Reshaping a minibinder for a Vibrio DUF2190 protein

The target is a DUF2190 family protein from Vibrio.

Target sequence: MSSVYARRSGTKRGYPVKASTTIQASEPVFLLAGFAVPLAGADDSAKFCGVSTFVVESSGVDGEMTVEVEHQQFALKNGGDIAPADVGEMAYFSDIYTVTKDSTAHPAAGTIAQLEGDWVWIIPAVA

Starting binder: SIDDMIEYFQYRYDNVRDELEYRRRSGRSSEKVIRLTEESLRRLEEILEELRREKERLEREAQ

The predicted pose of the binder on its target:
Amino acid sequence: MSSVYARRSGTKRGYPVKASTTIQASEPVFLLAGFAVPLAGADDSAKFCGVSTFVVESSGVDGEMTVEVEHQQFALKNGGDIAPADVGEMAYFSDIYTVTKDSTAHPAAGTIAQLEGDWVWIIPAVA
Amino acid sequence: SIDDMIEYFQYRYDNVRDELEYRRRSGRSSEKVIRLTEESLRRLEEILEELRREKERLEREAQ
Repeated sequence: MSSVYARRSGTKRGYPVKASTTIQASEPVFLLAGFAVPLAGADDSAKFCGVSTFVVESSGVDGEMTVEVEHQQFALKNGGDIAPADVGEMAYFSDIYTVTKDSTAHPAAGTIAQLEGDWVWIIPAVA
Repeated sequence: SIDDMIEYFQYRYDNVRDELEYRRRSGRSSEKVIRLTEESLRRLEEILEELRREKERLEREAQ
């Protein structure tokens, strides 16, 4: 018998994109003061809101473009410092697909839901 | 599980590949957007290859 638990695809959402910003397909997206940015545009006040579906290129006005993201739990690589005792705590993006519990200069990824091998399941920081 | 991760990234790969084909056919996308979409597809291929190697290692260990 295959697994009996059901996993629903995440809810797709649209977020306004910050001016002069490019977001690639299938990369983590963050809200910075209400506007979507990629990791390169995020600081430690930004919060992970989902993974982009397709490329978006925004020009000179905040909110002119919208990025579609998938919002669900995501498996991300363990930066090496997350242990079972950290389940329920906040994790932070240290690299494009890697999380750490060190919050310094890292945007919030979300709540650590489960460890599975070298991977960490994250509930996005933006609810 | 490793199979769930492979399934998710394969789903993303297929969607981005289809989007690239659409953008190339429609002619409405800039060369920069096409290049960025191609880069995203390459990254997804790399992730999938890494996950498949990890799955092979796990299967060898399980015999």

All structures and binding outcomes here are computed, not measured.

Q: In the starting binder, Tyr11 hydrogen bonds to the target's Glu70, while Ser40 lies against the target's Ala25 and hydrogen bonds to its backbone. Would swapping Tyr11 to Arg and Ser40 to Trp loosen the predicted grip?

A: Yes, it loosens, and no reliable pose emerges. Tryptophan may be too big for a spot so near the target's backbone, but either swap could be responsible.

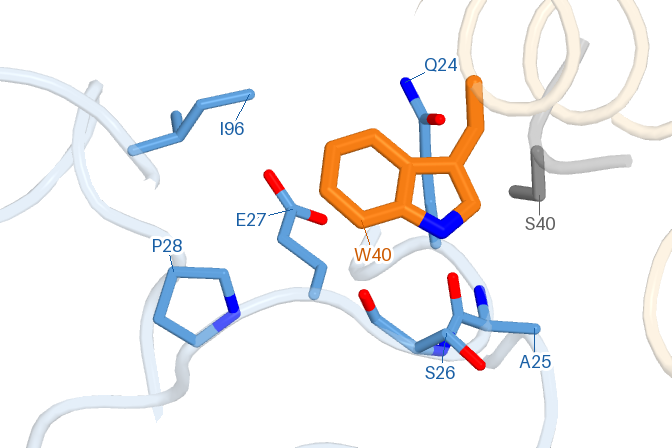
Ser40 to Trp near the target's Gln24, Ala25 and Ser26, with the old side chain gray, the new one orange and target residues blue. Dashes in these pictures mark polar contacts in a single prediction; a bond that most other predictions lack is treated as absent in the text.

Q: Glu19, in the binder's first helix, rests on the target's Phe54. Suppose we swap Glu19 to Leu. Is this a poorer binder?

A: Yes, it is predicted to be poorer, and its placement becomes uncertain. Leucine seems a natural partner for an aromatic ring, so the contacts don't explain the loss.

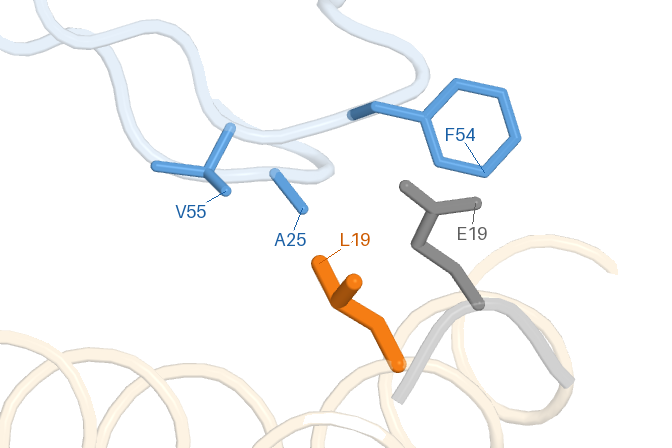
Glu19 to Leu beside the target's Ala25, Phe54 and Val55.

Q: The binder's Glu50 forms a salt bridge with the target's Lys77, and Ser40 bonds to the backbone of the target's Ala25. Do Ser40 to Ile and Glu50 to Trp improve on the current lead?

A: No, predicted binding declines, with no dependable pose. Both swaps replace a polar contact with hydrophobic bulk, and their effects can't be separated.

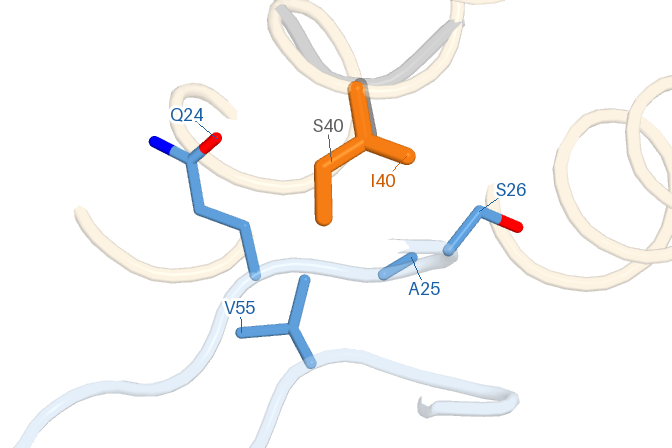
Ser40 to Ile, laid onto the earlier design's pose, near the target's Gln24, Ala25 and Ser26.

Q: The binder's Arg23 only grazes the target's Val55, while Ser40 has its bond to the target's Ala25. Briefly: Arg23 to Ala plus Ser40 to Thr, and binding?

A: No real effect is predicted, so neither is kept. Ala23 makes no lasting contact, and Thr40 still leans on the target's Ala25 but without the hydrogen bond. Small size may matter more there than the bond does.

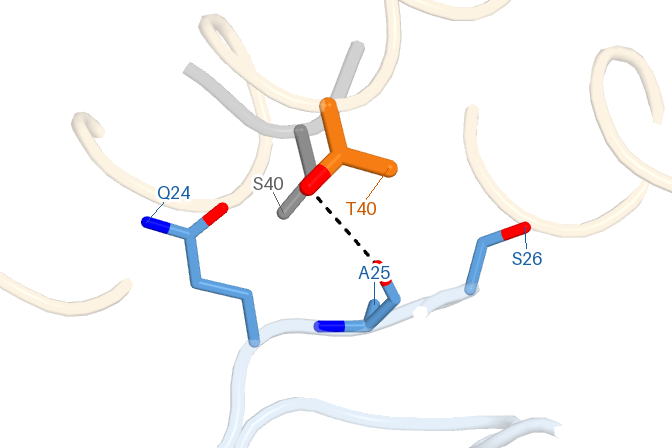
Ser40 to Thr beside the target's Gln24, Ala25 and Ser26.

Q: In the binder's second helix, Leu36 sits against the target's Gln24 and Val55, a turn from where Ser40 meets the target's Ala25. Would Leu36 to Tyr with Ser40 to Tyr make a stronger or weaker binder?

A: Weaker, the prediction says, and it has no convincing pose. Two rings on this face probably crowd the target, though one might be enough.

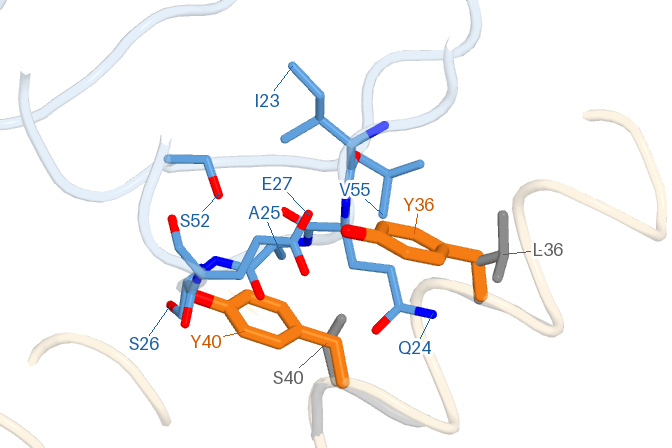
Leu36 to Tyr and Ser40 to Tyr, laid onto the earlier design's pose, near the target's Gln24, Ala25 and Val55.

Q: The binder's Val16 touches the target's Ala25, and Lys32 forms a salt bridge with the target's Glu57. Would Val16 to Leu and Lys32 to Gln cost it grip?

A: No, the modelled grip stays about the same, and the lead is unchanged. Leu16 reaches the target's Phe54 as well as Ala25, while neutral Gln32 only brushes Glu57. Extra packing may offset the lost bridge, or neither may matter much.

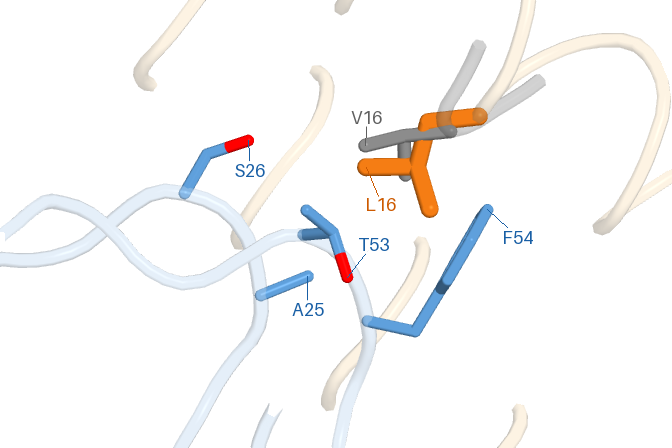
Val16 to Leu near the target's Ala25 and Phe54.

Q: The binder's Arg12 hydrogen bonds to the target's Ser26 and the backbone of its Thr53. Suppose we swap Arg12 to Lys. Does binding suffer?

A: No, it is predicted to be about as good, and arginine stays. Lysine lies against the target's Ser26, bonds to the backbone of its Ser52 and forms a salt bridge with its Glu70. Either long, positive side chain seems able to find partners here.

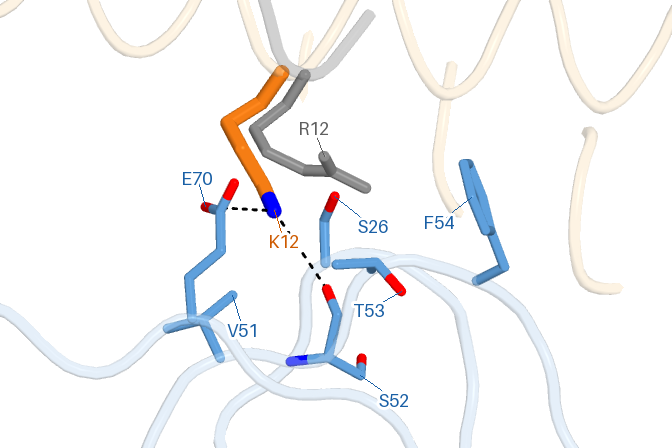
Arg12 to Lys among the target's Ser26, Ser52, Thr53 and Glu70.

Q: Ser1, at the binder's tip, hydrogen bonds through its backbone to the target's Glu116. Does Ser1 to Ile improve on the current lead?

A: No, computed binding is on a par, so the swap is dropped. Isoleucine trades the bond for packing against the target's Glu116, Trp119 and Trp121. Contacts at a mobile chain end may be worth little.

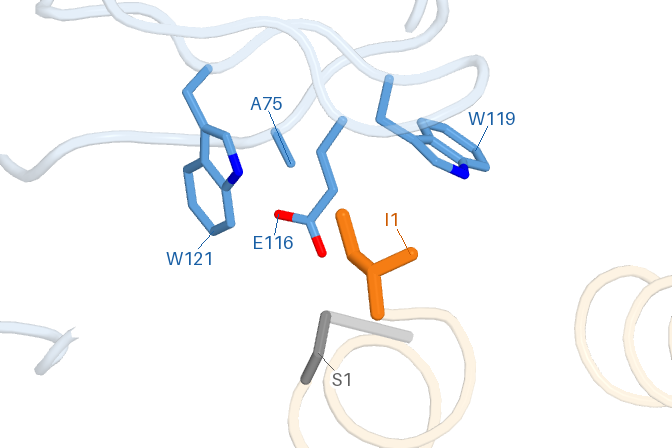
Ser1 to Ile near the target's Glu116, Trp119 and Trp121.

Q: The binder's Glu50 pairs with the target's Lys77. Briefly: Glu50 to Leu, and binding?

A: No appreciable change is predicted, and glutamate stays. Leucine makes no consistent contact with the target, so the salt bridge looks dispensable, perhaps because water competes for both charges.

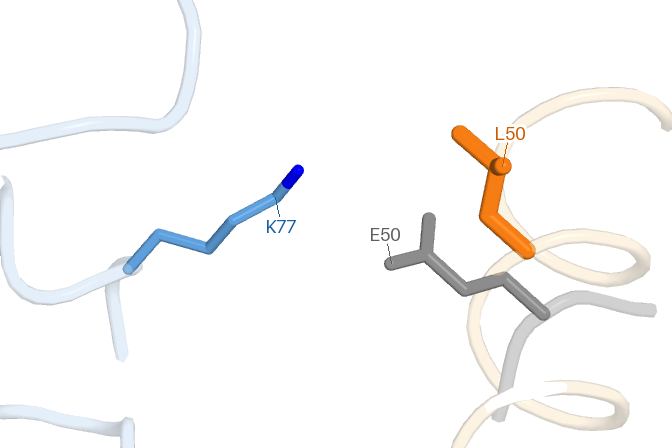
Glu50 to Leu near the target's Lys77.

Q: The binder's Thr37 just skims the target's Val55. Would you call the Thr37 to Asn variant stronger or weaker?

A: Neither; its predicted binding is comparable, and it isn't kept. Asparagine skims the same valine, and the binder's Leu36 picks up the target's Thr22. Position 37 is probably too peripheral for this swap to count.

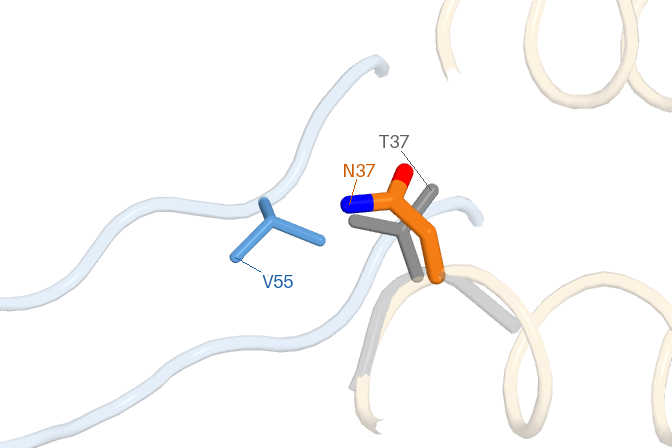
Thr37 to Asn near the target's Val55.

Q: Ile47, in the binder's second helix, presses against the target's Tyr97. Would Ile47 to Val lose grip?

A: No, the predicted grip tightens greatly, and this becomes the current lead. Valine, one carbon smaller, keeps the tyrosine contact. The first helix gains contacts too: Met5 with the target's Glu116, Tyr8 with its Gln72 and Phe9 with its Trp119. Trimming one side chain plausibly lets both helices settle more snugly.

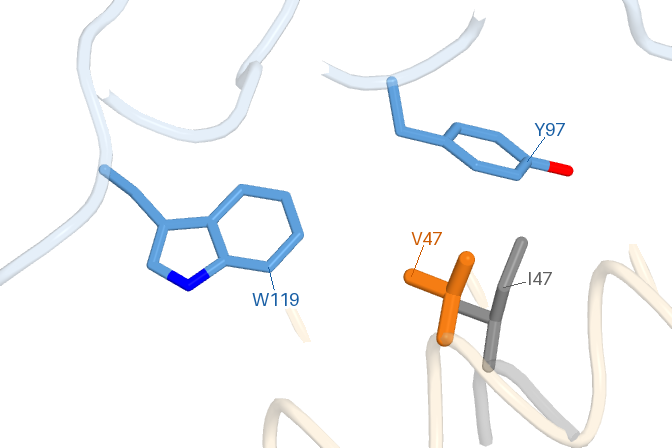
Ile47 to Val beside the target's Tyr97 and Trp119.

Q: In the Val47 lead, Ser40 still bonds to the target's Ala25, while Arg43 hydrogen bonds to the target's Gln24 and touches its Ile96. Suppose we swap Ser40 to Arg and Arg43 to His. Is the binder poorer?

A: Yes, far poorer in the prediction, with no trustworthy pose. Crowding at position 40 fits the earlier variants, but histidine's shorter reach could also contribute.

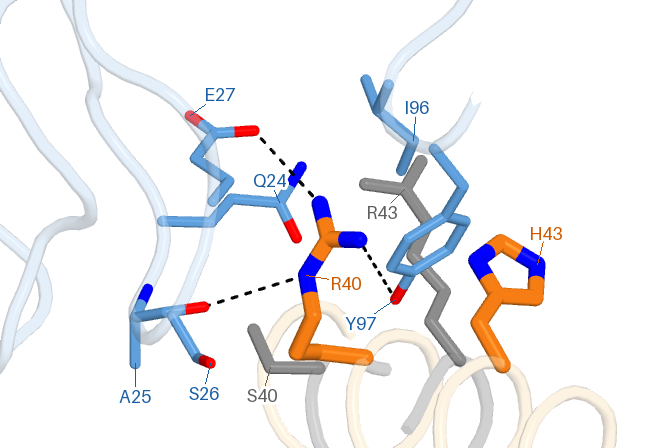
Ser40 to Arg and Arg43 to His near the target's Gln24, Ala25, Ile96 and Tyr97.

Q: The binder's Asp4 has no regular target contact, and Glu19 rests on the target's Phe54. Do Asp4 to Asn and Glu19 to Asn improve on the current lead?

A: Yes, predicted binding improves, and both carry forward. Asn4 stays clear of the target and Asn19 still meets Phe54, so the contacts offer no explanation. Each swap removes a negative charge, which might help against an acidic target.

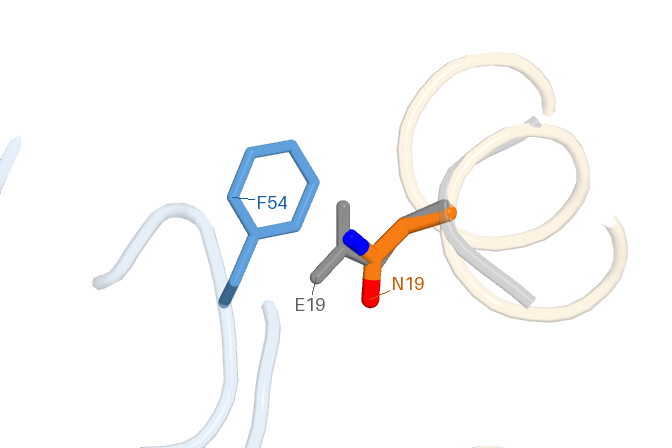
Glu19 to Asn beside the target's Phe54.

Q: The binder's Asn4 makes no sustained contact with the target. Briefly: Asn4 back to Asp, and binding?

A: Essentially no effect is predicted, and the lead keeps Asn4. Aspartate makes no regular contact either, which points to Asn19 as the source of the previous gain. Since leucine at 19 fared worse, losing the charge can't be the whole story; a short, polar side chain may suit that spot.

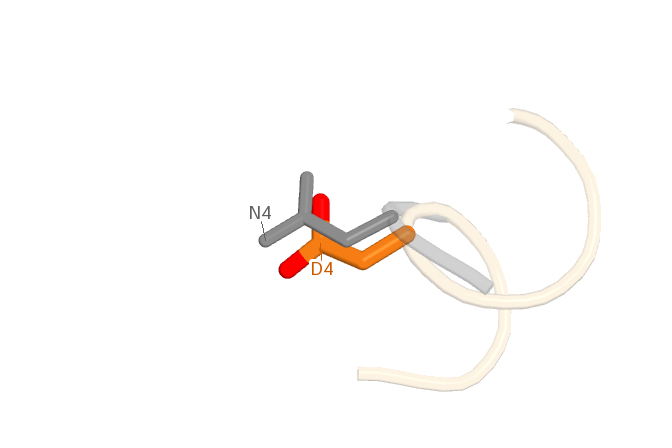
Asn4 to Asp, with no target residue close enough to draw.

Q: Asn15, in the binder's first helix, lightly brushes the target's Phe54. Would Asn15 to Phe make a stronger or weaker binder?

A: Much weaker, by prediction, and it is discarded. Two aromatic rings can stack, but this variant finds no reliable pose, perhaps because there is no room for the second ring.

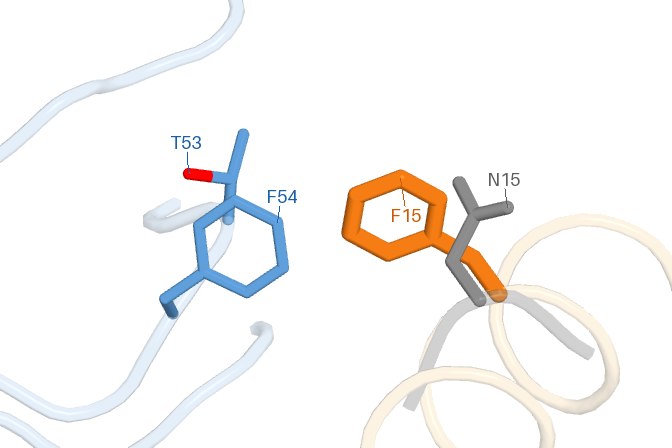
Asn15 to Phe near the target's Thr53 and Phe54.

Q: The binder's Arg23 grazes the target's Phe54 and Val55. Would Arg23 to Tyr loosen its grip?

A: No, the computed grip is much the same, so arginine stays. Tyrosine grazes the same pair, while the binder's Asn19 trades the target's Phe54 for a hydrogen bond to the backbone of its Thr53. Position 23 seems far enough out to accept very different side chains.

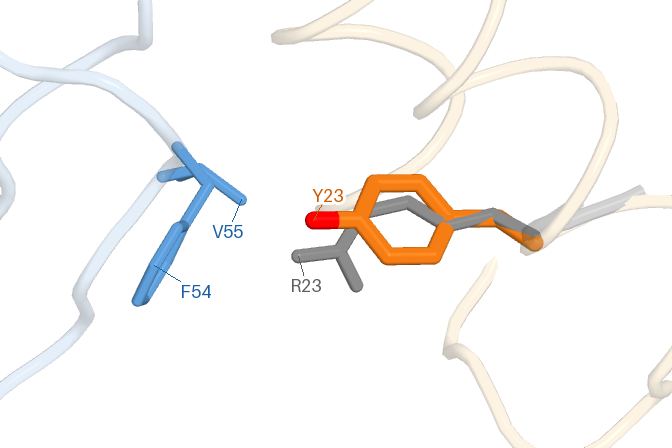
Arg23 to Tyr near the target's Phe54 and Val55.

Q: The binder's Phe9 nestles against the target's Tyr97 and Trp119. Suppose we swap Phe9 to Tyr. Is the result a poorer binder?

A: No, it is predicted to be better, and it takes the lead. The ring keeps both aromatic partners and now also touches the target's Ala75 and hydrogen bonds to its backbone. The added hydroxyl likely supplies an anchor without disturbing the packing.

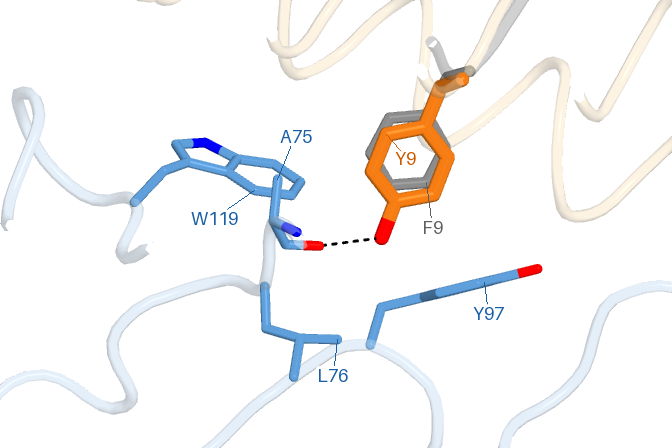
Phe9 to Tyr among the target's Ala75, Leu76, Tyr97 and Trp119.

The best design overall carries Asp4 to Asn, Phe9 to Tyr, Glu19 to Asn and Ile47 to Val. It is predicted to bind far better than the start, with a confidently modelled interface.

Final binder: SIDNMIEYYQYRYDNVRDNLEYRRRSGRSSEKVIRLTEESLRRLEEVLEELRREKERLEREAQ

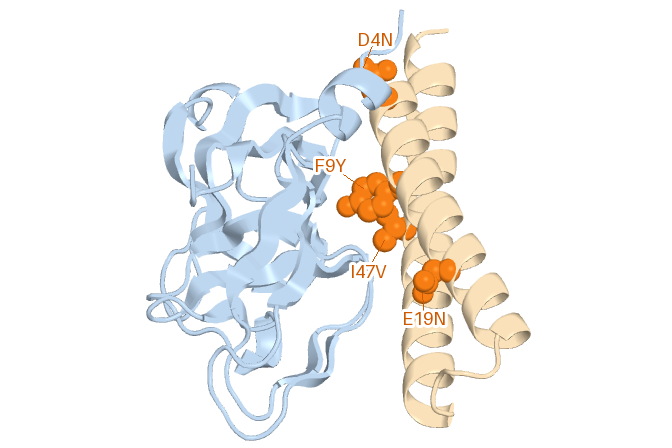
The final complex, with the target pale blue, the binder pale orange and side chains that differ from the start as orange spheres.

So what does this target want? The predictions favor a close hydrophobic fit around its Phe74, Ala75, Tyr97 and Trp119, supplied by the binder's Met5, Tyr8, Tyr9, Val47 and Leu51. Valine suits position 47 better than isoleucine, and position 9 benefits from a ring with a hydroxyl that can reach the target's backbone.

Along the target's Ala25 and Ser26, they favor serine or threonine at binder position 40 and arginine or lysine at 12. Beside the target's Phe54, they favor asparagine at 19. The binder's Tyr11, Leu36 and Arg43 also line the interface, though none was changed alone. Positions 1, 4, 23, 37 and 50 look more forgiving.

Avoid phenylalanine at 15 and leucine at 19, despite the inviting ring nearby. Be wary of anything larger than threonine at 40, too: every such variant is predicted to bind worse, although each carries a second swap.